# Substitutions in a nanobody modelled against a Ruficoccus DUF3253 protein

Target, a DUF3253 domain-containing protein from Ruficoccus (possibly one domain of it): MDEAKMRRVIFGVTRERGESGTACPSDAARKISPYKWRALMPQIIGAARRMAADGEIVMVQNGQPVDPATAKGAFRLRLPPGKF

Starting nanobody (VHH): QVQLQESGGGLVQAGGSLRLSCAKSGRTDIVNTMGWFRQAPGKEREFVAAIMLSVGFANYADSVKGRFTILRDKGMNTAYLQMNSLEPEDTAVYYCAARLRGVIGPEQYAFWGQGTQVTVSS

Co-folded model of the target and the binder:
Amino acid sequence: MDEAKMRRVIFGVTRERGESGTACPSDAARKISPYKWRALMPQIIGAARRMAADGEIVMVQNGQPVDPATAKGAFRLRLPPGKF
Amino acid sequence: QVQLQESGGGLVQAGGSLRLSCAKSGRTDIVNTMGWFRQAPGKEREFVAAIMLSVGFANYADSVKGRFTILRDKGMNTAYLQMNSLEPEDTAVYYCAARLRGVIGPEQYAFWGQGTQVTVSS
């Protein structure tokens, strides 16, 4: 699937949660394919990790930002703090 | 290294419009955000607008919302600042800035242009 499209959808669902909210990567997968979203999850999770590594989004676990290079397990997504 | 070159500054009457351009060159693949800041004489540099290149999302200072628009070209090597309904208070040196990939948290703009003067006369 197109990397640019994945990034736009991931950012979009995260932005819909507002500056203080979080989104699940599955929110993006479901927006792309409501019936086959589970099959998209590896690609979406990979894209979200790349976005976090690039500083475009923040990965969150247990309410705290985590390092995309080392964090394991499920995560949520938040907008970067402040004006970029 | 990333180099930034601003252009498009000048003198314009109040109510007028001006478009600034900023071209990045060098190691441009390491940049995720381009922005504009401005500094009037005797004032601190202030944020004007920024755009995340890959997703196209833009932010604006409250003082310019509705009047200024930041844009990027399809190649993502040039950012533009369309400035409409200009006021004398917009008079400043405008700086282009670039933020590196991998920066997490509040912005640290690592590369800066030399600045371009915008003067708005009444």
């Amino acid at each position: 699937m197109d990397e640019a499209k994945m990034r736009r959808v991931i950012f979009g669902v995260t932005r819909e949660r507002g500056e203080s909210g979080t989104a699940c990567p599955s929110d993006a997968a479901r927006k792309i394919s409501p019936y086959k979203w589970r099959a998209l999850m590896p690609q979406i999770i990979g894209a979200a990790r790349r976005m976090a590594a690039d500083g475009e989004i923040v990965m969150v676990q247990n309410g705290q930002p985590v390092d995309p290079a080392t964090a394991k397990g499920a995560f949520r997504l938040r907008l970067p703090p402040g004006k970029f | 290294q990333v180099q930034l070159q601003e252009s498009g500054g000048g003198l314009v009457q109040a109510g007028g419009s001006l478009r600034l351009s900023c071209a990045k060159s060098g190691r441009t693949d390491i940049v995720n955000t381009m922005g504009w800041f401005r500094q009037a004489p005797g004032k601190e540099r202030e944020f004007v607008a920024a755009i995340m290149l890959s997703v196209g999302f833009a932010n604006y200072a409250d003082s310019v919302k509705g009047r200024f628009t930041i844009l990027r070209d399809k190649g993502m090597n040039t950012a533009y600042l369309q400035m409409n309904s200009l006021e004398p208070e917009d008079t400043a040196v405008y700086y282009c800035a670039a933020r590196l990939r991998g920066v997490i948290g509040p912005e640290q703009y690592a590369f800066w242009g030399q600045g371009t003067q915008v003067t708005v006369s009444s």

The site combined helical target residues (R7, F11, R15, A53, D54) with loop residues (G55, E56, P80, K83 and the terminal F84). All three nanobody CDRs reached it. Numbering is sequential along each chain, rather than by an antibody scheme.

Every structure and binding change here was computed, not measured. Each trial altered the best nanobody so far, called the template, and was compared with it.

## Trial 1

T to V at position 33 (CDR1) and L to V at position 53 (CDR2) left computed binding about level. The similarly sized V33 lay against target F84 as threonine had, suggesting that the hydroxyl was dispensable. Position 53 had no stable contact either way. The template stayed.

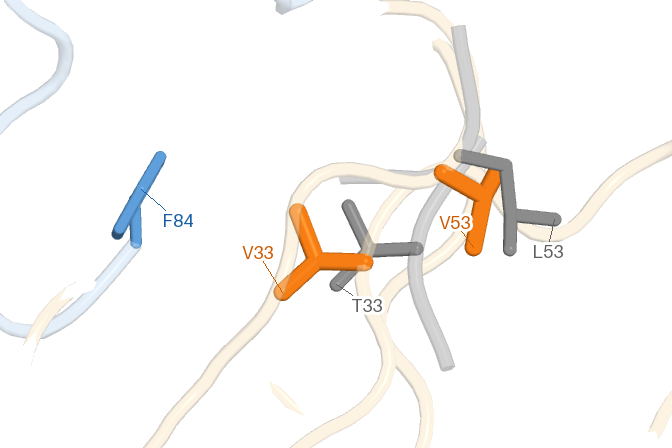
T to V at 33 and L to V at 53 near target F84, with old side chains gray, new ones orange and target residues blue. The close-ups each come from a single predicted structure, whose polar contacts are dashed; the text counts only contacts that most of the models share.

## Trial 2

M to Y at position 52 and F to E at position 57, both in CDR2, were disfavored by the calculation. M52 had touched target F11, E56, P80 and F84, and F57 had touched target F11, R15 and F84. The variant could not be placed reliably. Added bulk or charge may have disturbed this largely nonpolar cluster.

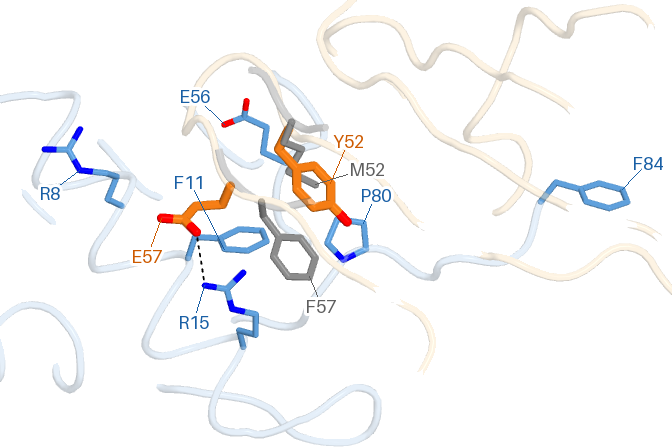
M to Y at 52 and F to E at 57, with target F11, R15, E56, P80 and F84.

## Trial 3

With G to W at position 102 in CDR3, computed binding went down. G102 had hydrogen-bonded to target A53 and D54, backbone to backbone. No dependable pose emerged for tryptophan, whose rings probably prevented so close an approach.

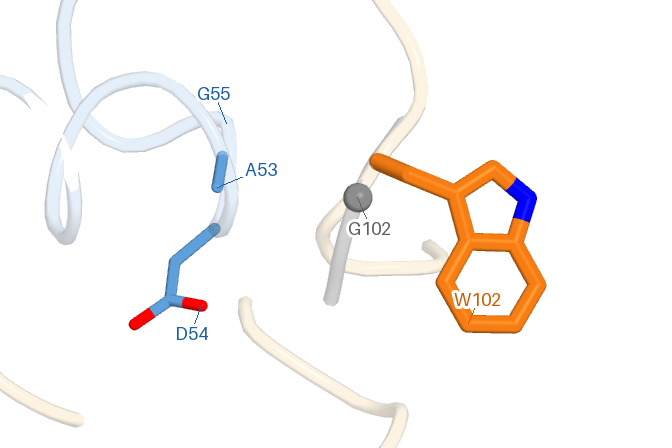
G to W at 102, with target A53, D54 and G55.

## Trial 4

T to S at position 33 and F to L at position 57 were predicted to diminish binding. Both original residues had touched target F84, with F57 also covering target F11 and R15. The variant's placement was uncertain; either smaller side chain might have left a gap.

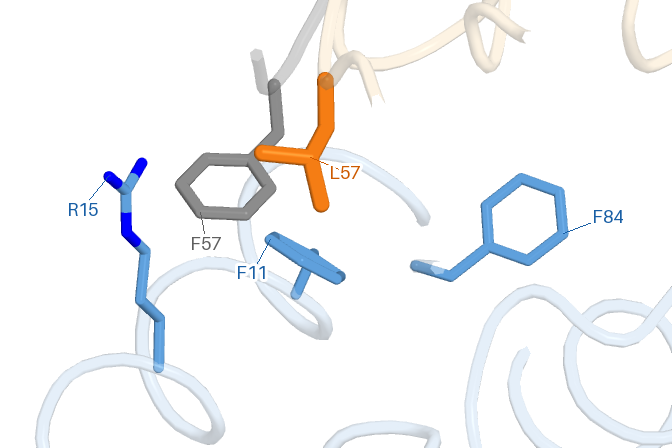
F to L at 57, with target F11, R15 and F84.

## Trial 5

P to A at position 106 and E to L at position 107, in CDR3, made little difference to computed binding. Position 106 remained uninvolved. L107 gave up the glutamate's packing against target K83 and F84, while binder I104 reached target V58, perhaps compensating. Neither substitution was kept.

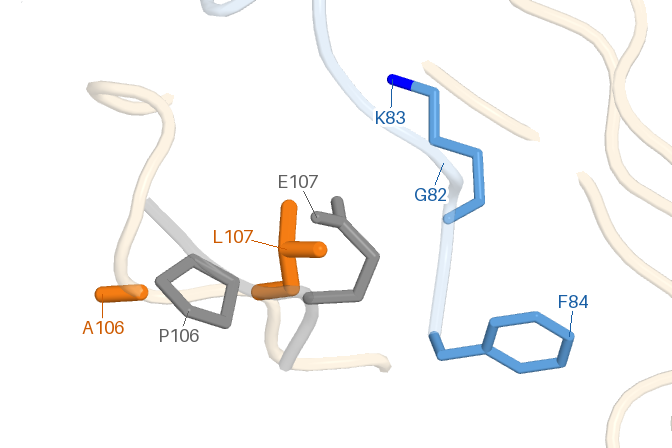
P to A at 106 and E to L at 107 near target G82, K83 and F84, with the old binder laid onto the new pose.

## Trial 6

E to H at position 107 and Y to K at position 109, in CDR3, were strongly favored by the calculation. E107 had touched target K83 and F84, and Y109 had packed against target F84 and hydrogen-bonded to its backbone. Neither replacement held a stable contact.

Instead, the pose shifted. Binder framework residues F37 and F47 met target F84, and binder N59 hydrogen-bonded to the backbone of target K83. Binder M52 left target P80 and F84, and binder S54 lost its hydrogen bond to target E56. The pair may have let the target's terminal ring settle against the aromatic framework, though neither substitution could be credited alone. This became the template.

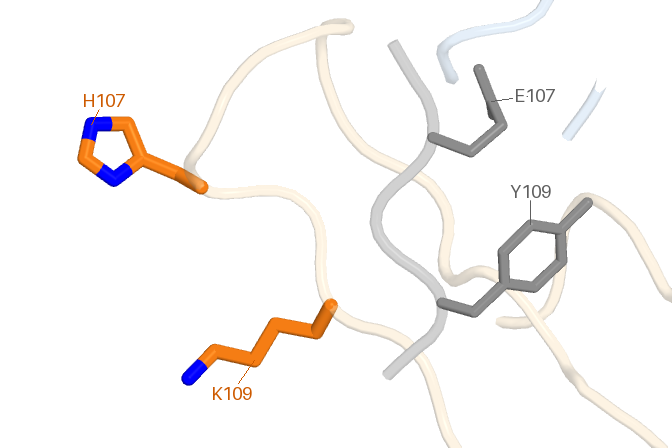
E to H at 107 and Y to K at 109, with the old binder laid onto the new pose and no target residue close enough to draw.

## Trial 7

After F to E at position 57 and H to F at position 107, computed binding went down sharply. E57 kept the packing against target F11 and R15 and added a salt bridge to R15; F107 only grazed target F84. Binder S54 regained its bond to target E56. However, salt bridges from binder D62 to target K83 and binder R101 to target E56 disappeared, as did binder V103's backbone bond to target A53. The new charge pair evidently did not offset the losses.

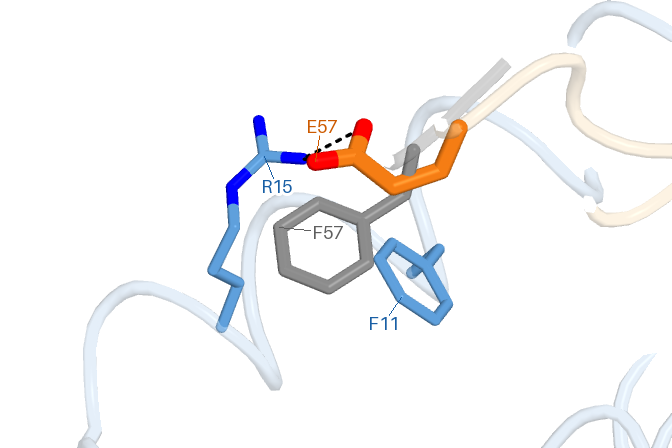
F to E at 57, with target F11 and R15.

## Trial 8

I to F at position 104 and K to Y at position 109, in CDR3, were heavily disfavored by the calculation. I104 had fitted against target G55, P80 and P81, while K109 had no regular partner. No reliable pose resulted. F104 may have been too large, or the restored tyrosine may have opposed the shifted arrangement.

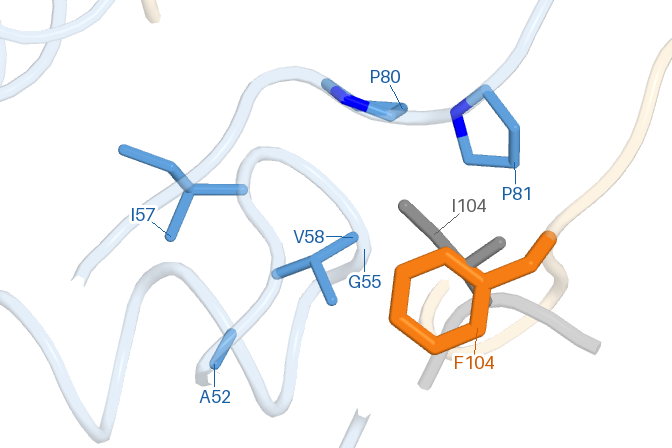
I to F at 104, with target G55, V58, P80 and P81.

## Trial 9

A to Q at position 58 (CDR2) and H to F at position 107 lowered computed binding. Neither position held a stable contact before or after. Binder G102 lost its backbone bond to target D54, and binder R101 lost both its salt bridge to target E56 and its proximity to the like-charged target R7. Any effect was apparently indirect.

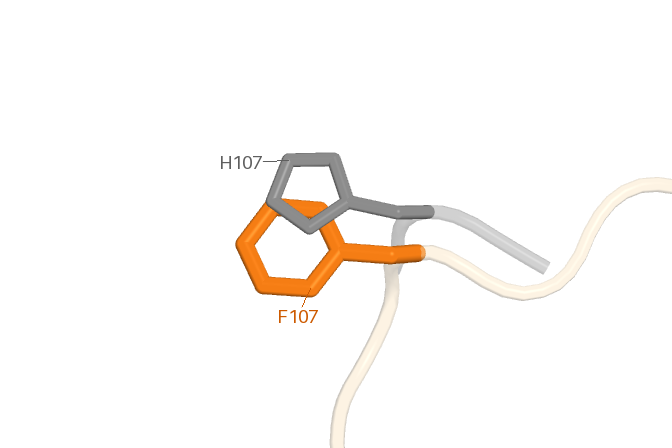
H to F at 107, with no target residue close enough to draw.

## Trial 10

A to Q at position 58, alone, was predicted to boost binding. The contacts did not explain this: neither residue engaged the target, and binder R101 again lost its salt bridge to target E56. The comparison did point to F107 as the liability in trial 9. Q58 entered the template.

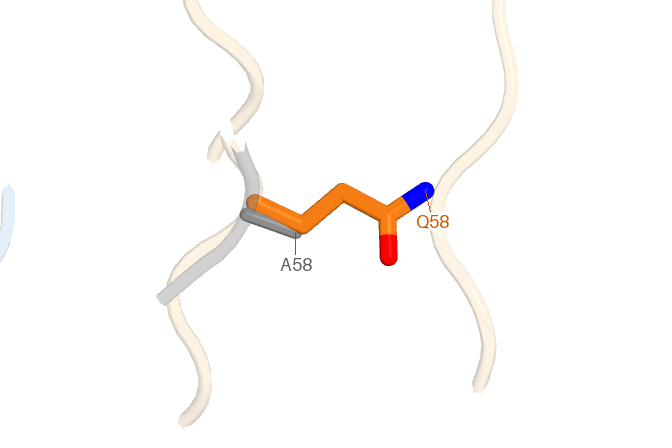
A to Q at 58, with no target residue close enough to draw.

## Trial 11

V to G at position 55 in CDR2 sent computed binding far down. Valine had rested against target R7 and F11, and the variant had no trustworthy pose. Glycine removed that nonpolar surface and may also have loosened the loop.

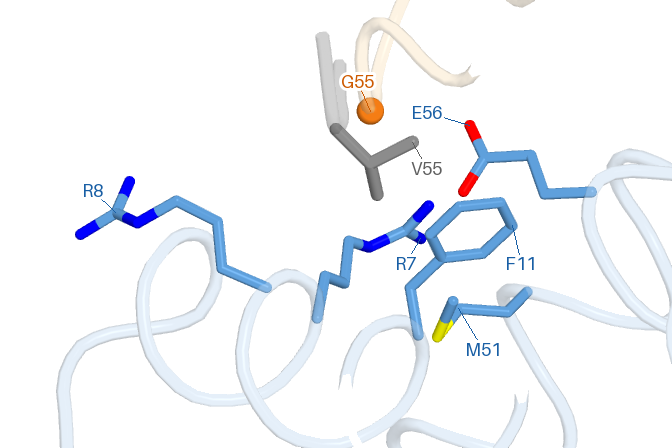
V to G at 55, with target R7, R8 and F11.

## Trial 12

T to I at position 33 and N to Y at position 59 (CDR2) were predicted to diminish binding greatly. T33 had touched target F84, while N59 had packed against target K83 and hydrogen-bonded to its backbone. The variant's position was unresolved. Either larger side chain could have crowded the target's tail.

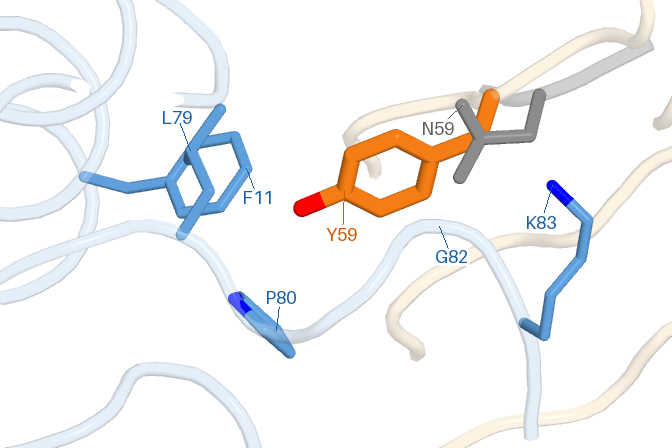
N to Y at 59, with target F11, P80, G82 and K83.

## Trial 13

F to R at position 57 was strongly disfavored by the calculation. Phenylalanine had covered target F11 and R15; arginine yielded no convincing pose and may have been repelled by R15. Together with the glutamate and leucine variants, this suggested a preference for a neutral aromatic ring, although only arginine was tried alone.

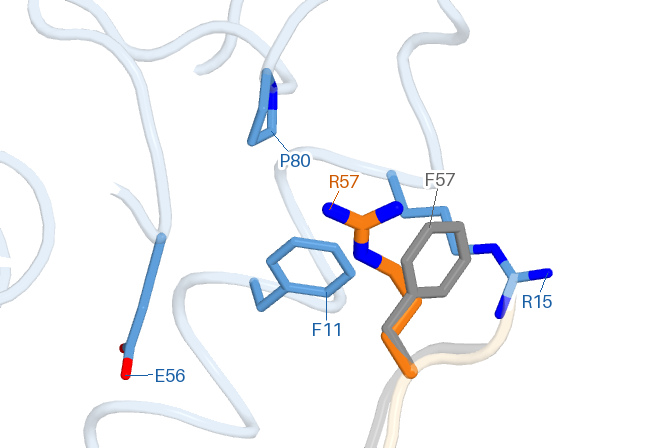
F to R at 57, laid onto the earlier design's pose, with target F11, R15, E56 and P80.

## Trial 14

With N to Q at position 32 (CDR1) and I to V at position 104, computed binding went up. N32 had hydrogen-bonded to the backbone of target D54. The longer Q32 kept that bond, also reached the backbone of target G55 and packed against target E56. V104 preserved isoleucine's contacts with target G55, V58, P80 and P81. Glutamine's reach was a plausible cause, but was not tested separately. Both substitutions joined the template.

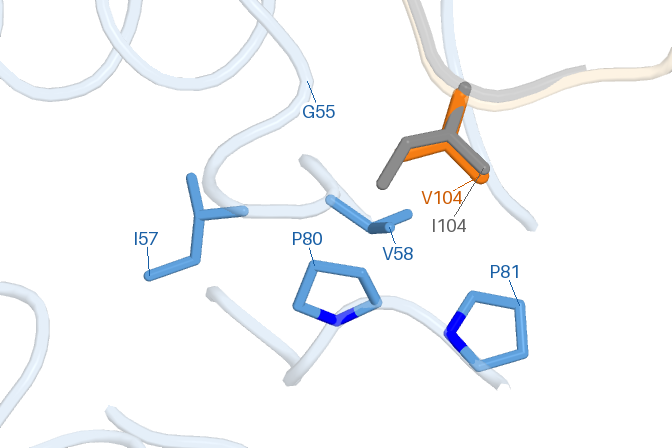
I to V at 104, with target G55, V58, P80 and P81.

## Trial 15

N to S at position 59 and R to E at position 101 (CDR3) brought a large drop in computed binding. N59 had bonded to the backbone of target K83, and R101 had leaned on target D54. The variant could not be positioned with confidence. Serine may have been too short, or glutamate repelled by the acidic D54.

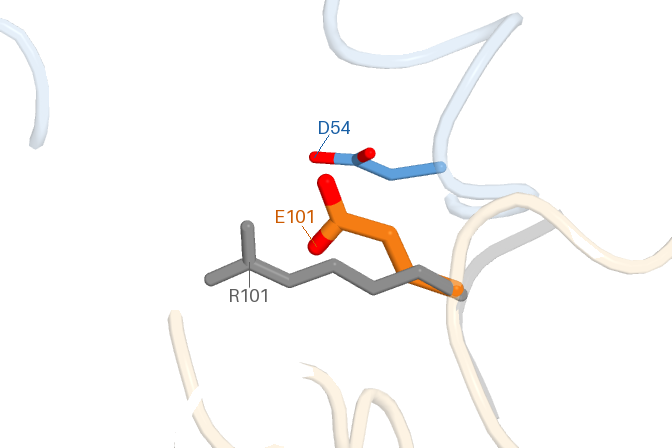
R to E at 101, laid onto the earlier design's pose, with target D54.

## Trial 16

A to T at position 97 and G to T at position 102, in CDR3, were predicted to diminish binding severely. T97 touched target F84 as alanine had. T102 merely brushed target A53 and D54, losing glycine's backbone bonds to them and to target G55. Binder V103 lost its bond to target A53, and binder V104 left target G55 and V58. As in trial 3, a side chain at 102 seemed to obstruct backbone pairing.

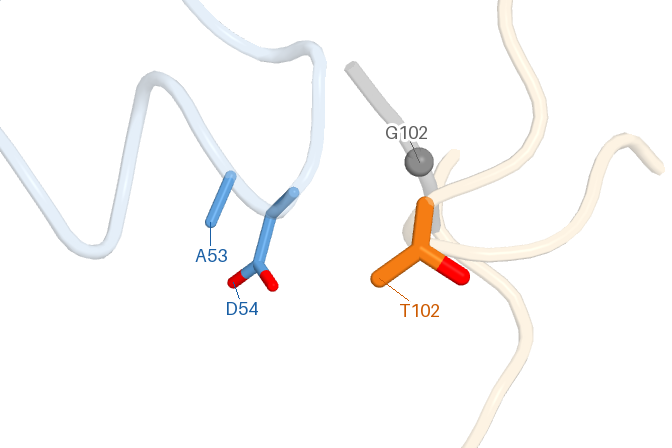
G to T at 102, with target A53 and D54.

## Trial 17

For N to E at position 59 and A to F at position 98 (CDR3), computed binding went down steeply. N59 had bonded to the backbone of target K83, while A98 had scarcely reached target F84. No credible pose was found. Glutamate lacks asparagine's side-chain hydrogen-bond donor, and F98 may have been too bulky.

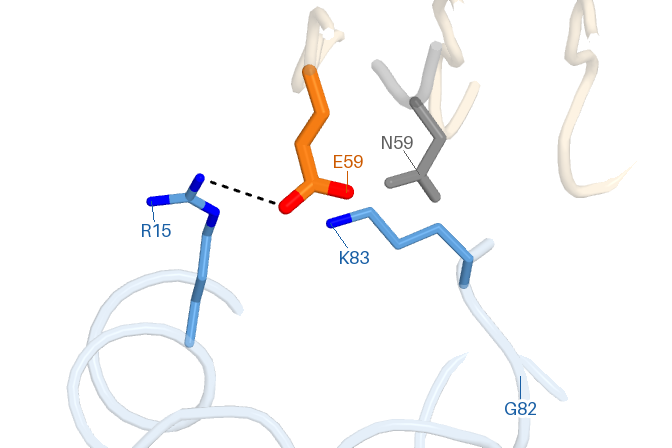
N to E at 59, with target R15, G82 and K83.

## Trial 18

A to G at position 110 in CDR3 was markedly disfavored by the calculation. Only a glancing contact with target F84 disappeared, too little to explain so large an effect. Glycine may have made the loop's base more flexible.

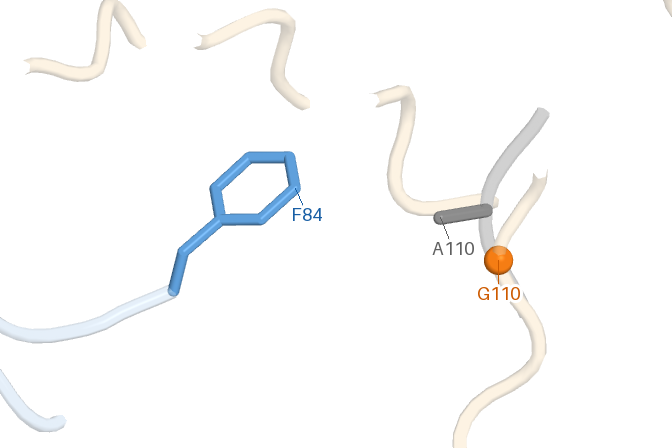
A to G at 110, with target F84.

## Trial 19

V to S at position 103 in CDR3 reduced computed binding greatly. Serine retained the backbone bond to target A53 but lost valine's packing against target A53 and P68. Binder G102 also lost its bond to target A53, and binder V104 left target P80. Valine's nonpolar branches probably steadied the loop tip.

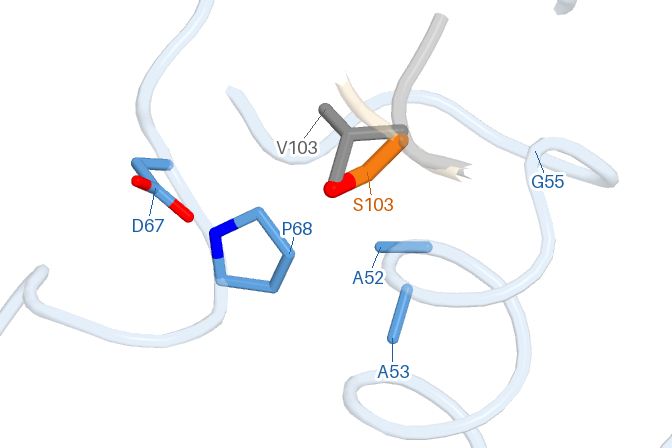
V to S at 103, with target A52, A53, G55 and P68.

## The resulting design

The best design came from trial 14 and carried Q32, Q58, V104, H107 and K109. It was predicted to bind far better than the starting nanobody, with a confidently modelled interface.

Final sequence: QVQLQESGGGLVQAGGSLRLSCAKSGRTDIVQTMGWFRQAPGKEREFVAAIMLSVGFQNYADSVKGRFTILRDKGMNTAYLQMNSLEPEDTAVYYCAARLRGVVGPHQKAFWGQGTQVTVSS

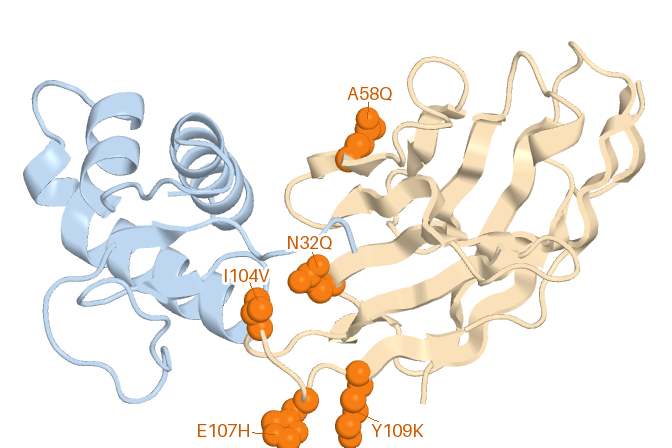
The whole final complex, with the target pale blue, the binder pale orange and side chains that differ from the start as orange spheres.

## What the predictions favor

At the target's tail, the predictions favor surrounding F84 with binder aromatics F37 and F47, compact T33, A50 and A97, and R99, which bonds to its backbone. Target K83 is served by the amide of binder N59 and the charge of D62. Serine, tyrosine and glutamate at 59 all fared poorly, though each had a companion substitution.

Along target A53 to G55, they favor backbone hydrogen bonding, with binder glycine at 102 and glutamine at 32. Branched nonpolar binder residues suit 103 and 104, facing target P68 and target V58, P80 and P81, respectively. Around target F11, they favor nonpolar cover from binder M52, V55 and F57.

Binder Q58, A110 and the H107/K109 pair are favored despite little direct contact. The changes to avoid are a side chain at 102, charge at 57, serine at 103, phenylalanine at 107, and glycine at 55 or 110.